The binder covers a mostly helical surface on an apple (Malus domestica) protein, the plant O-methyltransferase dimerisation domain-containing protein. Nonpolar side chains make up much of this patch, alongside several charged groups and a short loop. The binder is a 70-residue miniprotein that makes most of its contacts through its third helix. All structures and binding outcomes here are computed, not measured.

Target sequence: MGSTGEAQTTPTQVSDEETNLFAMQLVNAPFLPIVLKAALELDLLEIMAKAGLGTFVSPTDLASQLPTKNPDDPVMLDRMMHLLVSYSILTYSLSMLPDDNVERLYGLGPICKFLT

Starting binder: DDFDIEELLESFGEKMEEEAGEEGAEKFRSFAEEIKEIVKNNPDIPPDEDTIQAPFGAFYLVYLKKAKEE

The two are predicted to dock like this:
Amino acid sequence: MGSTGEAQTTPTQVSDEETNLFAMQLVNAPFLPIVLKAALELDLLEIMAKAGLGTFVSPTDLASQLPTKNPDDPVMLDRMMHLLVSYSILTYSLSMLPDDNVERLYGLGPICKFLT
Amino acid sequence: DDFDIEELLESFGEKMEEEAGEEGAEKFRSFAEEIKEIVKNNPDIPPDEDTIQAPFGAFYLVYLKKAKEE
Repeated sequence: MGSTGEAQTTPTQVSDEETNLFAMQLVNAPFLPIVLKAALELDLLEIMAKAGLGTFVSPTDLASQLPTKNPDDPVMLDRMMHLLVSYSILTYSLSMLPDDNVERLYGLGPICKFLT
Repeated sequence: DDFDIEELLESFGEKMEEEAGEEGAEKFRSFAEEIKEIVKNNPDIPPDEDTIQAPFGAFYLVYLKKAKEE
């Protein structure tokens, strides 16, 4: 255990957006193992894989497939999954809901085939 | 500096007790000490509420899943 040193190369020109992403990755680094382990224990990646390659899943739909059915599940899932997106473990897309709300939909990133 | 992690953890601990019972709240408090240690070790990067809620959601969902498995 301890392969945390992914080599990162800084581009010659680094934008504020790229710098902010790197700072977010530094802040989340201690939390990543906790969140990733939980995602695996909840079978989230397996559930998403069964939805199909290239499929994006809402936190609400994903929560409905968990054995717990609490109203806060979609919010909790969104926070977990968004952290995983910051490391390219998941990807996301935005979807317009019927009442003008916007929802993040999440999909598997390429590394997920090695995590399942 | 503007964010008070202790107030957040106390408030979330009360939510855990309401939703997962006293035993769940006690286990959450032990987990919260781990989170406080992580934040203490990373003082140059201020945590925001959304970032810290990710590990709490992870703990909450896993604990409830295991509790329902009895």

Each mutant makes one substitution in the best design so far.

## Mutant 1: I35→E

Binder I35, in helix 2, rests against target F31. Would I35→E make a stronger or a weaker candidate? Much weaker, the prediction suggests. No reliable bound arrangement emerges, probably because a charge is poorly suited to covering an aromatic ring.

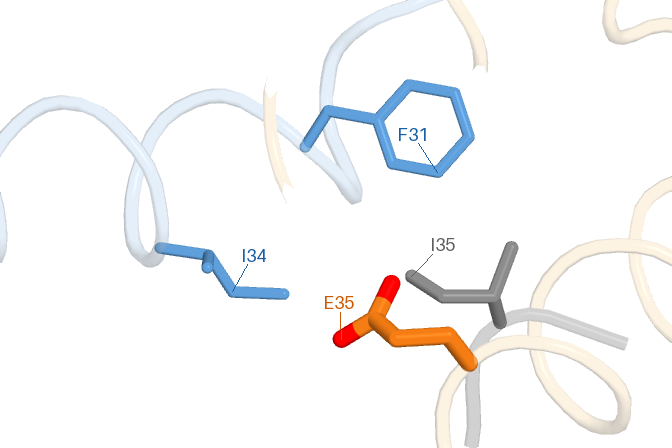
I35→E near target F31 and I34, with the old side chain gray, the new one orange and target residues blue. The close-ups each come from a single predicted structure, whose polar contacts are dashed; the description keeps to bonds found in a majority of the models.

## Mutant 2: K68→M

Binder K68, in helix 3, lies against target loop residues P67 and T68. Suppose K68→M were introduced: what would happen to binding? Little change is predicted. Methionine keeps both contacts, and binder I45 picks up target P30. The lysine's charge seems dispensable.

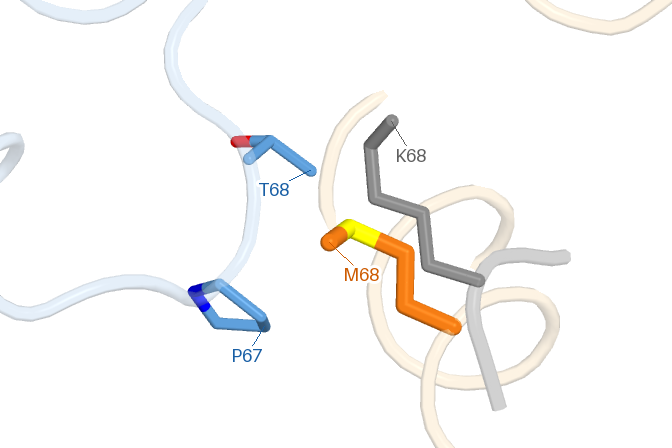
K68→M beside target P67 and T68.

## Mutant 3: L64→M

Binder L64, in helix 3, touches target T68. How does predicted affinity respond to L64→M? It rises, and the substitution is carried forward. Methionine meets the same residue, so the contacts do not explain the gain, though a flexible, unbranched chain may fit the loop better.

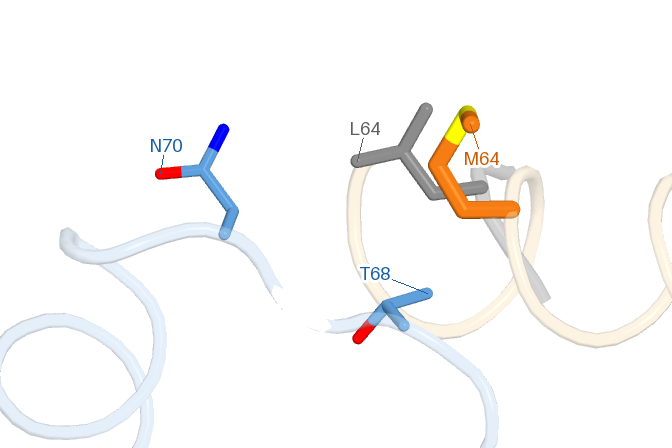
L64→M with target T68 and N70.

## Mutant 4: K65→Y

Binder K65, in helix 3, leans on target L42 and P67. Is K65→Y harmful or helpful? Neither, by prediction. Tyrosine has the same partners, suggesting that its ring and lysine's hydrocarbon stem serve equally well.

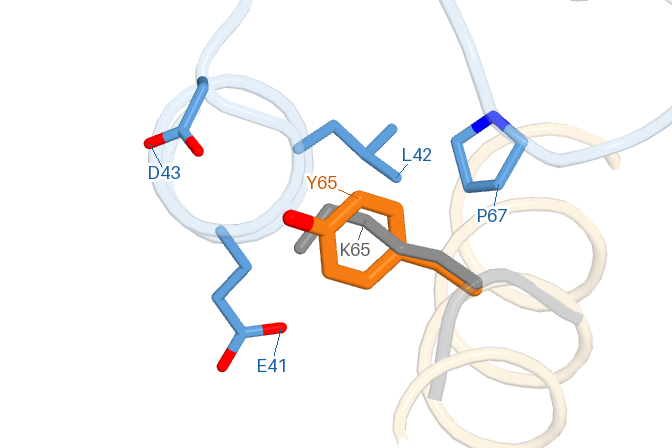
K65→Y among target E41, L42, D43 and P67.

## Mutant 5: V62→Y

Binder V62, in helix 3, nestles against target A38, E41 and L42. Does the V62→Y mutant retain less affinity than the best design so far? Yes, far less is predicted. Tyrosine touches only E41, and binder K66 loses its salt bridge to that glutamate. The ring is probably too large for valine's niche.

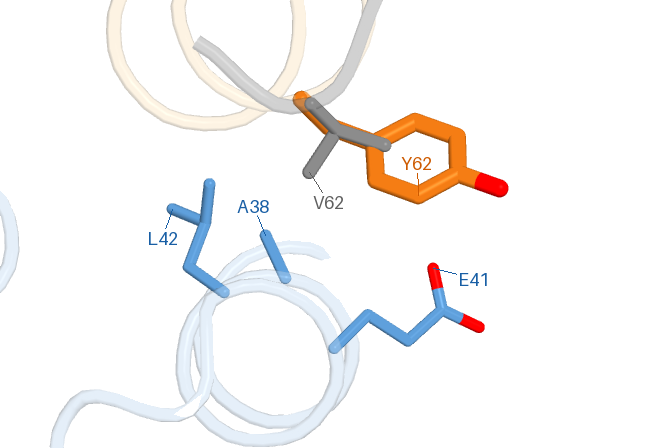
V62→Y with target A38, E41 and L42.

## Mutant 6: I52→L

Binder I52, in helix 3, only grazes target F31. Would dropping I52→L from the panel mean missing a better binder? No, it is predicted to bind about the same. Leucine settles against F31, binder I45 gains target L26, and binder T51 trades target N28 for V27. These small shifts may cancel out.

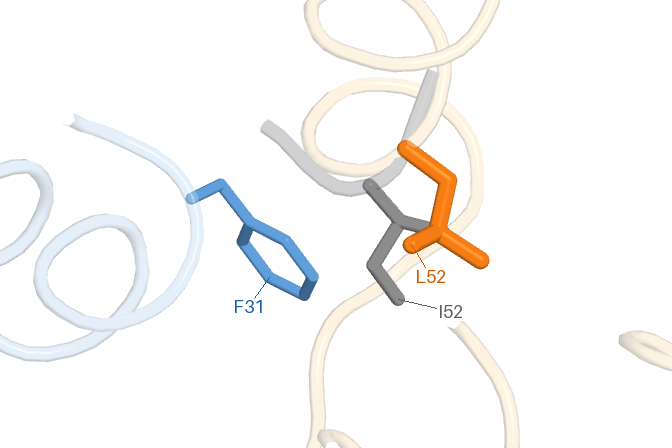
I52→L beside target F31.

## Mutant 7: V62→W

Binder V62 still contacts target A38, E41 and L42. Would V62→W make a stronger or a weaker candidate? Far weaker, as modelled. Tryptophan touches and hydrogen-bonds to E41 but leaves A38 and L42, while binder T51 loses target N28. As with tyrosine, bulk appears to spoil a close nonpolar fit.

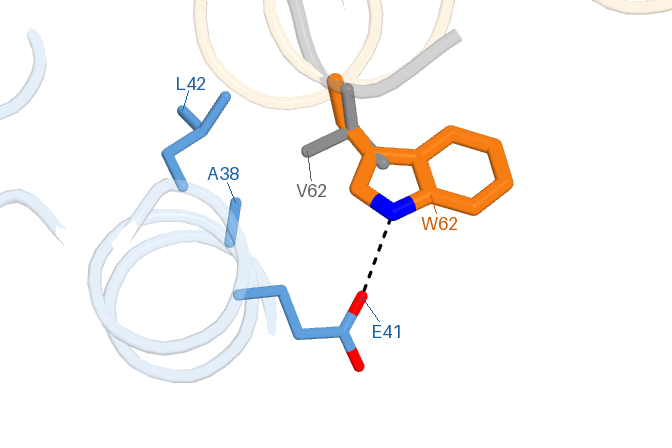
V62→W with target A38, E41 and L42.

## Mutant 8: K15→R

Binder K15, in helix 1, forms a salt bridge with target D72. What would happen to binding if K15→R were introduced? The prediction hardly moves. Arginine keeps the bridge, lies against target D72 and M76, and hydrogen-bonds to target N70. Either positive side chain seems to suffice.

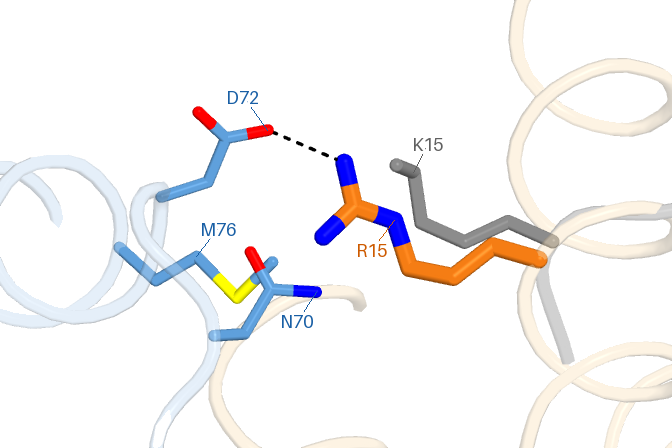
K15→R near target N70, D72 and M76.

## Mutant 9: T51→P

Binder T51, early in helix 3, touches target N28 and F31. What change in predicted affinity follows T51→P? It falls steeply. The binder can no longer be placed with confidence. Proline, which restricts the backbone and lacks an amide hydrogen, may distort this end of the helix.

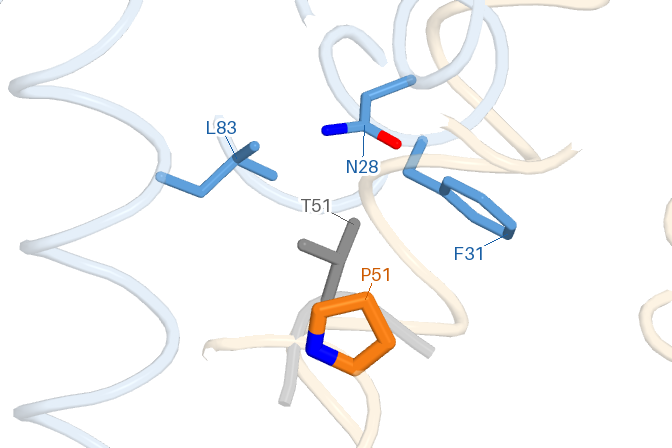
T51→P laid onto the earlier design's pose, with target N28, F31 and L83.

## Mutant 10: Y60→F

Binder Y60, in helix 3, sits against target N70 and M76 and hydrogen-bonds to N70. Is Y60→F harmful or helpful? Helpful, the prediction says, and F60 joins M64 in the best design so far. Phenylalanine keeps both packing contacts without the hydrogen bond. Perhaps stripping water from the hydroxyl costs more than that bond repays.

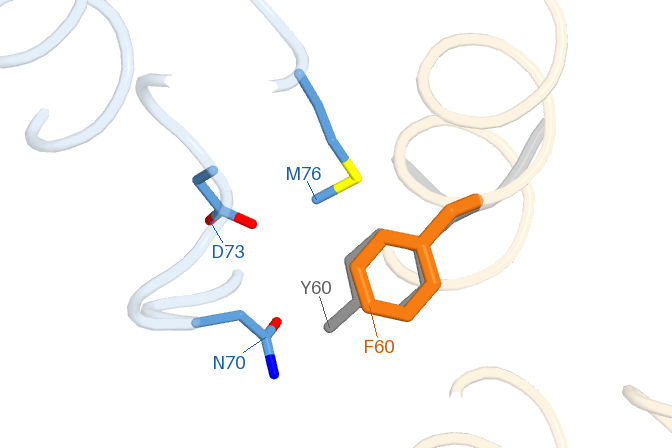
Y60→F with target N70, D73 and M76.

## Mutant 11: I52→D

Binder I52 makes only glancing contact with target F31. Does the I52→D mutant retain less affinity than the best design so far? Yes, much less is expected. No dependable complex is found. Since leucine is tolerated, the position probably needs nonpolar character, possibly to support the binder's own fold.

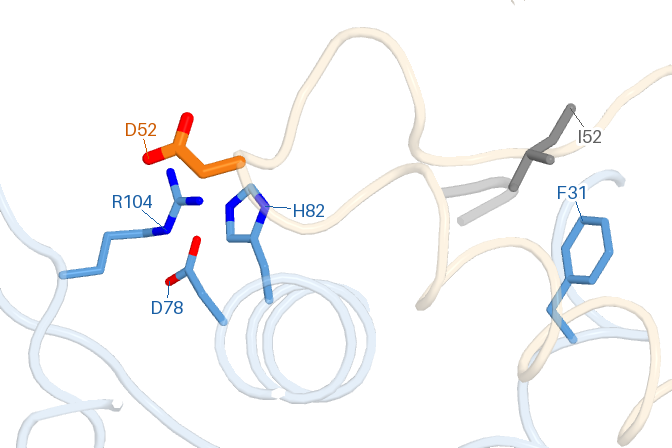
I52→D laid onto the earlier design's pose, with target F31, D78, H82 and R104.

## Mutant 12: F60→W

Binder F60 rests on target N70 and M76. Would leaving out F60→W mean missing a better binder? No, predicted binding declines. Tryptophan keeps both partners and hydrogen-bonds to target D73, but binder D50 and A54 lose their contacts with target R79, including a salt bridge. The larger ring may nudge the helix out of place.

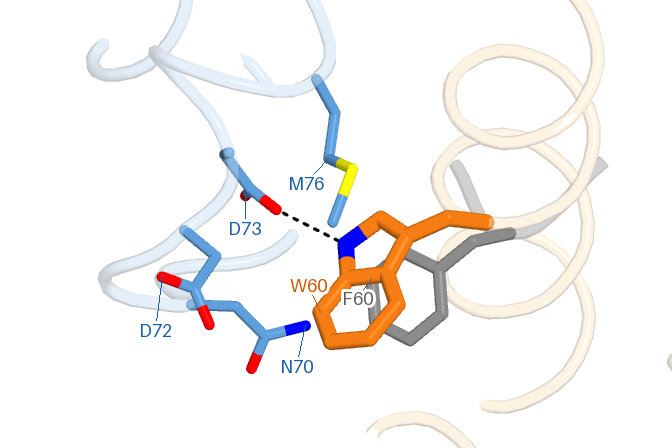
F60→W among target N70, D72, D73 and M76.

## Mutant 13: D50→E

Binder D50, at the start of helix 3, forms a salt bridge with target R79. Would D50→E make a stronger or a weaker candidate? Weaker, by prediction. Glutamate keeps the bridge and adds packing against R79, so the contacts do not explain the drop. A longer chain may cost more to hold still.

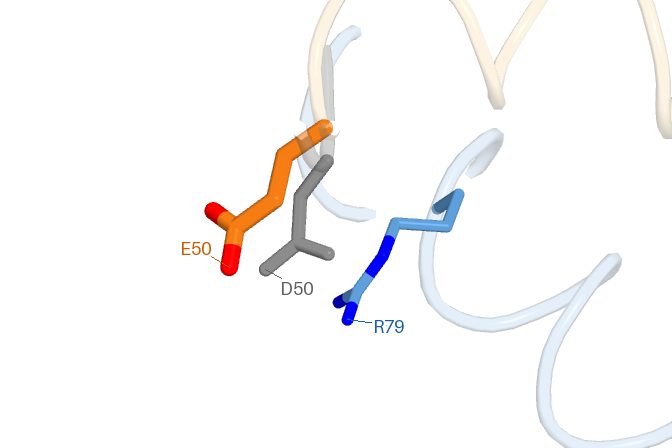
D50→E beside target R79.

## Mutant 14: F12→I

Binder F12, in helix 1, lies against target M76. Suppose F12→I were made: what would happen to binding? It is predicted to weaken. Isoleucine makes no consistent contact with the target, probably because it lacks the ring's reach.

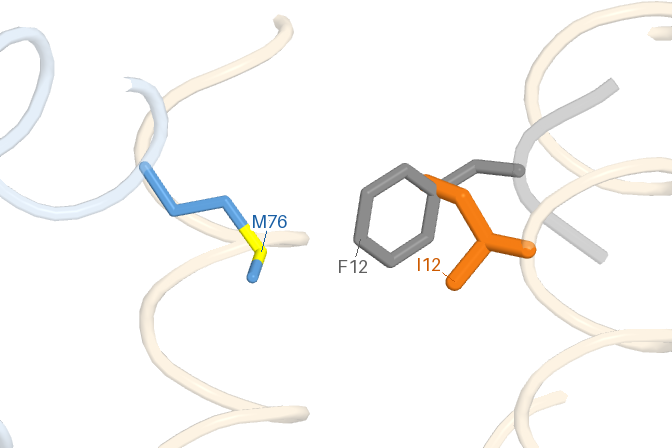
F12→I near target M76.

## Mutant 15: D50→L

Binder D50 pairs its charge with target R79. How does D50→L change predicted affinity? It falls sharply. Leucine scarcely meets R79, and binder K68 loses target T68. The missing salt bridge likely explains why this drop exceeds glutamate's.

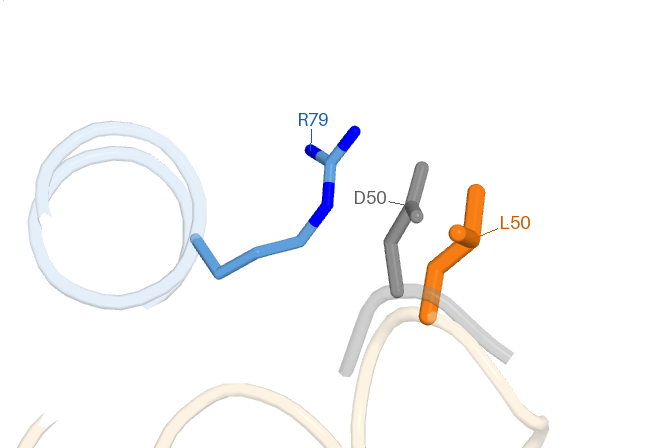
D50→L beside target R79.

## Mutant 16: K66→R

Binder K66, in helix 3, only brushes target E41 in the current model. Is K66→R harmful or helpful? It is predicted to help, and R66 is carried forward with M64 and F60. Arginine forms a salt bridge with E41, its longer reach and broad charged tip probably making the pairing steadier.

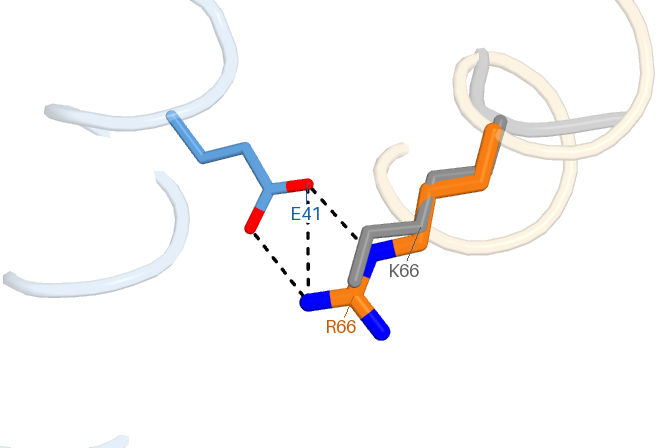
K66→R beside target E41.

## Mutant 17: G57→D

Binder G57, in helix 3, has minimal contact with target M76 and M80. Does the G57→D mutant retain less affinity than the best design so far? Yes, its computed affinity is lower. Aspartate touches both methionines and bridges to target R79, but binder D50 loses its own bridge and binder F12 leaves M76. The new charge may compete for R79 while crowding a nonpolar patch.

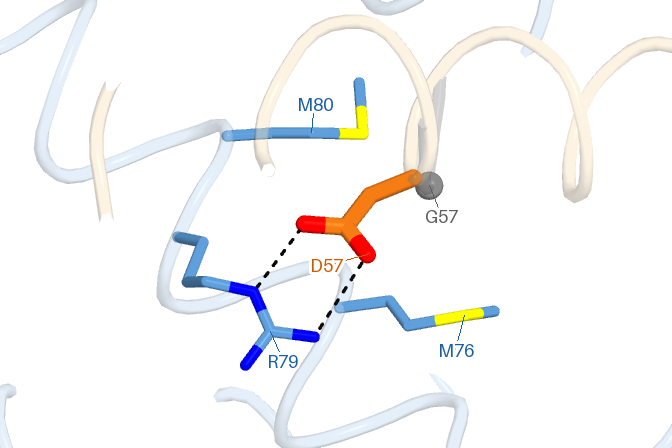
G57→D with target M76, R79 and M80.

## Mutant 18: Q53→Y

Binder Q53, in helix 3, lies along target R79. Would skipping Q53→Y mean missing a better binder? No, predicted binding declines greatly. Tyrosine reaches target V75 and M76 as well as R79, while binder T51 loses target N28. The ring may wedge the helix away, though the contacts hardly account for so large a drop.

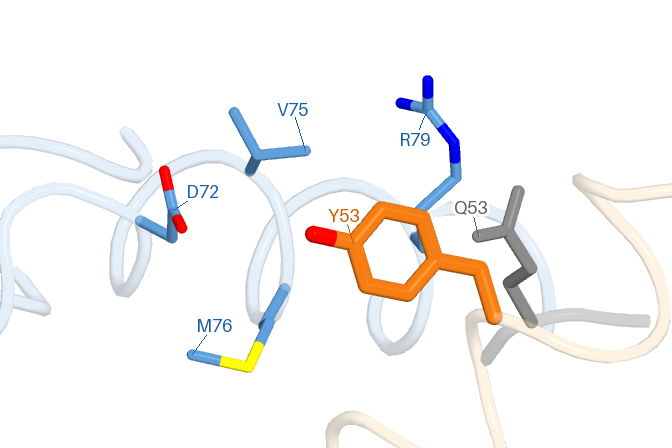
Q53→Y among target D72, V75, M76 and R79.

## Mutant 19: F12→Y

Binder F12 touches target M76. Would F12→Y make a stronger or a weaker candidate? Neither; it is predicted to be about equivalent, and phenylalanine stays. Y12 and binder Q53 hydrogen-bond to target R79, while binder positions 12 and 15 give up M76. The new bonds may offset the lost packing, a compensation isoleucine lacks.

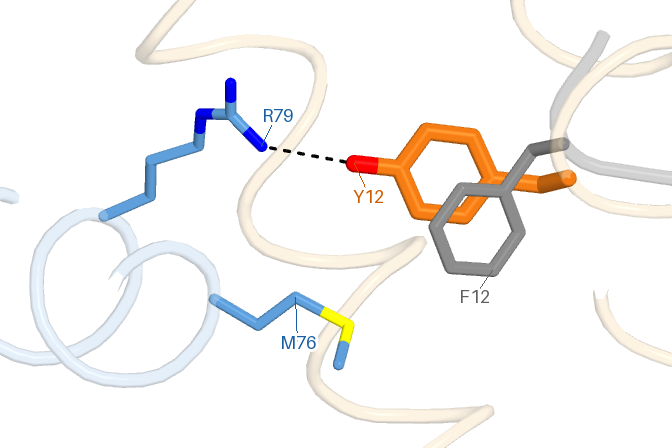
F12→Y near target M76 and R79.

## What this target wants

The best design overall combines Y60→F, L64→M and K66→R. It is predicted to bind far better than the start, with a confidently modelled interface.

Final binder: DDFDIEELLESFGEKMEEEAGEEGAEKFRSFAEEIKEIVKNNPDIPPDEDTIQAPFGAFFLVYMKRAKEE

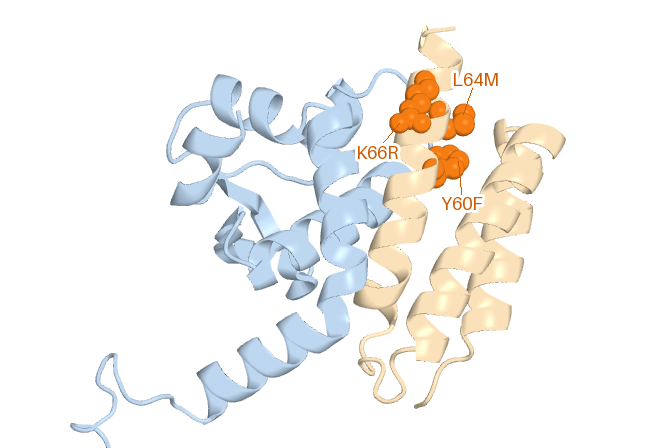
The whole final complex, with the target pale blue, the binder pale orange and the side chains that differ from the start as orange spheres.

The predictions favor a closely fitted nonpolar face on binder helix 3. Its P55, A58 and L61, never varied here, cover much of the target's hydrophobic patch. Around them, the preferred binder residues are a compact valine at 62, phenylalanine rather than tyrosine or tryptophan at 60, and methionine at 64. An aromatic ring suits binder position 12, and nonpolar side chains suit 35 and 52, near target F31.

They also favor a salt bridge toward each end of that helix: binder D50 with target R79, and binder R66 with target E41. Binder position 15 accepts lysine or arginine opposite target D72, while 65 and 68 tolerate the uncharged replacements tried.

In the binder, the predictions argue against acidic residues at 35, 52 and 57, proline at 51, large rings at 53 and 62, and lengthening or removing the acid at 50. Extra contacts alone do not raise predicted affinity, especially when they displace existing ones.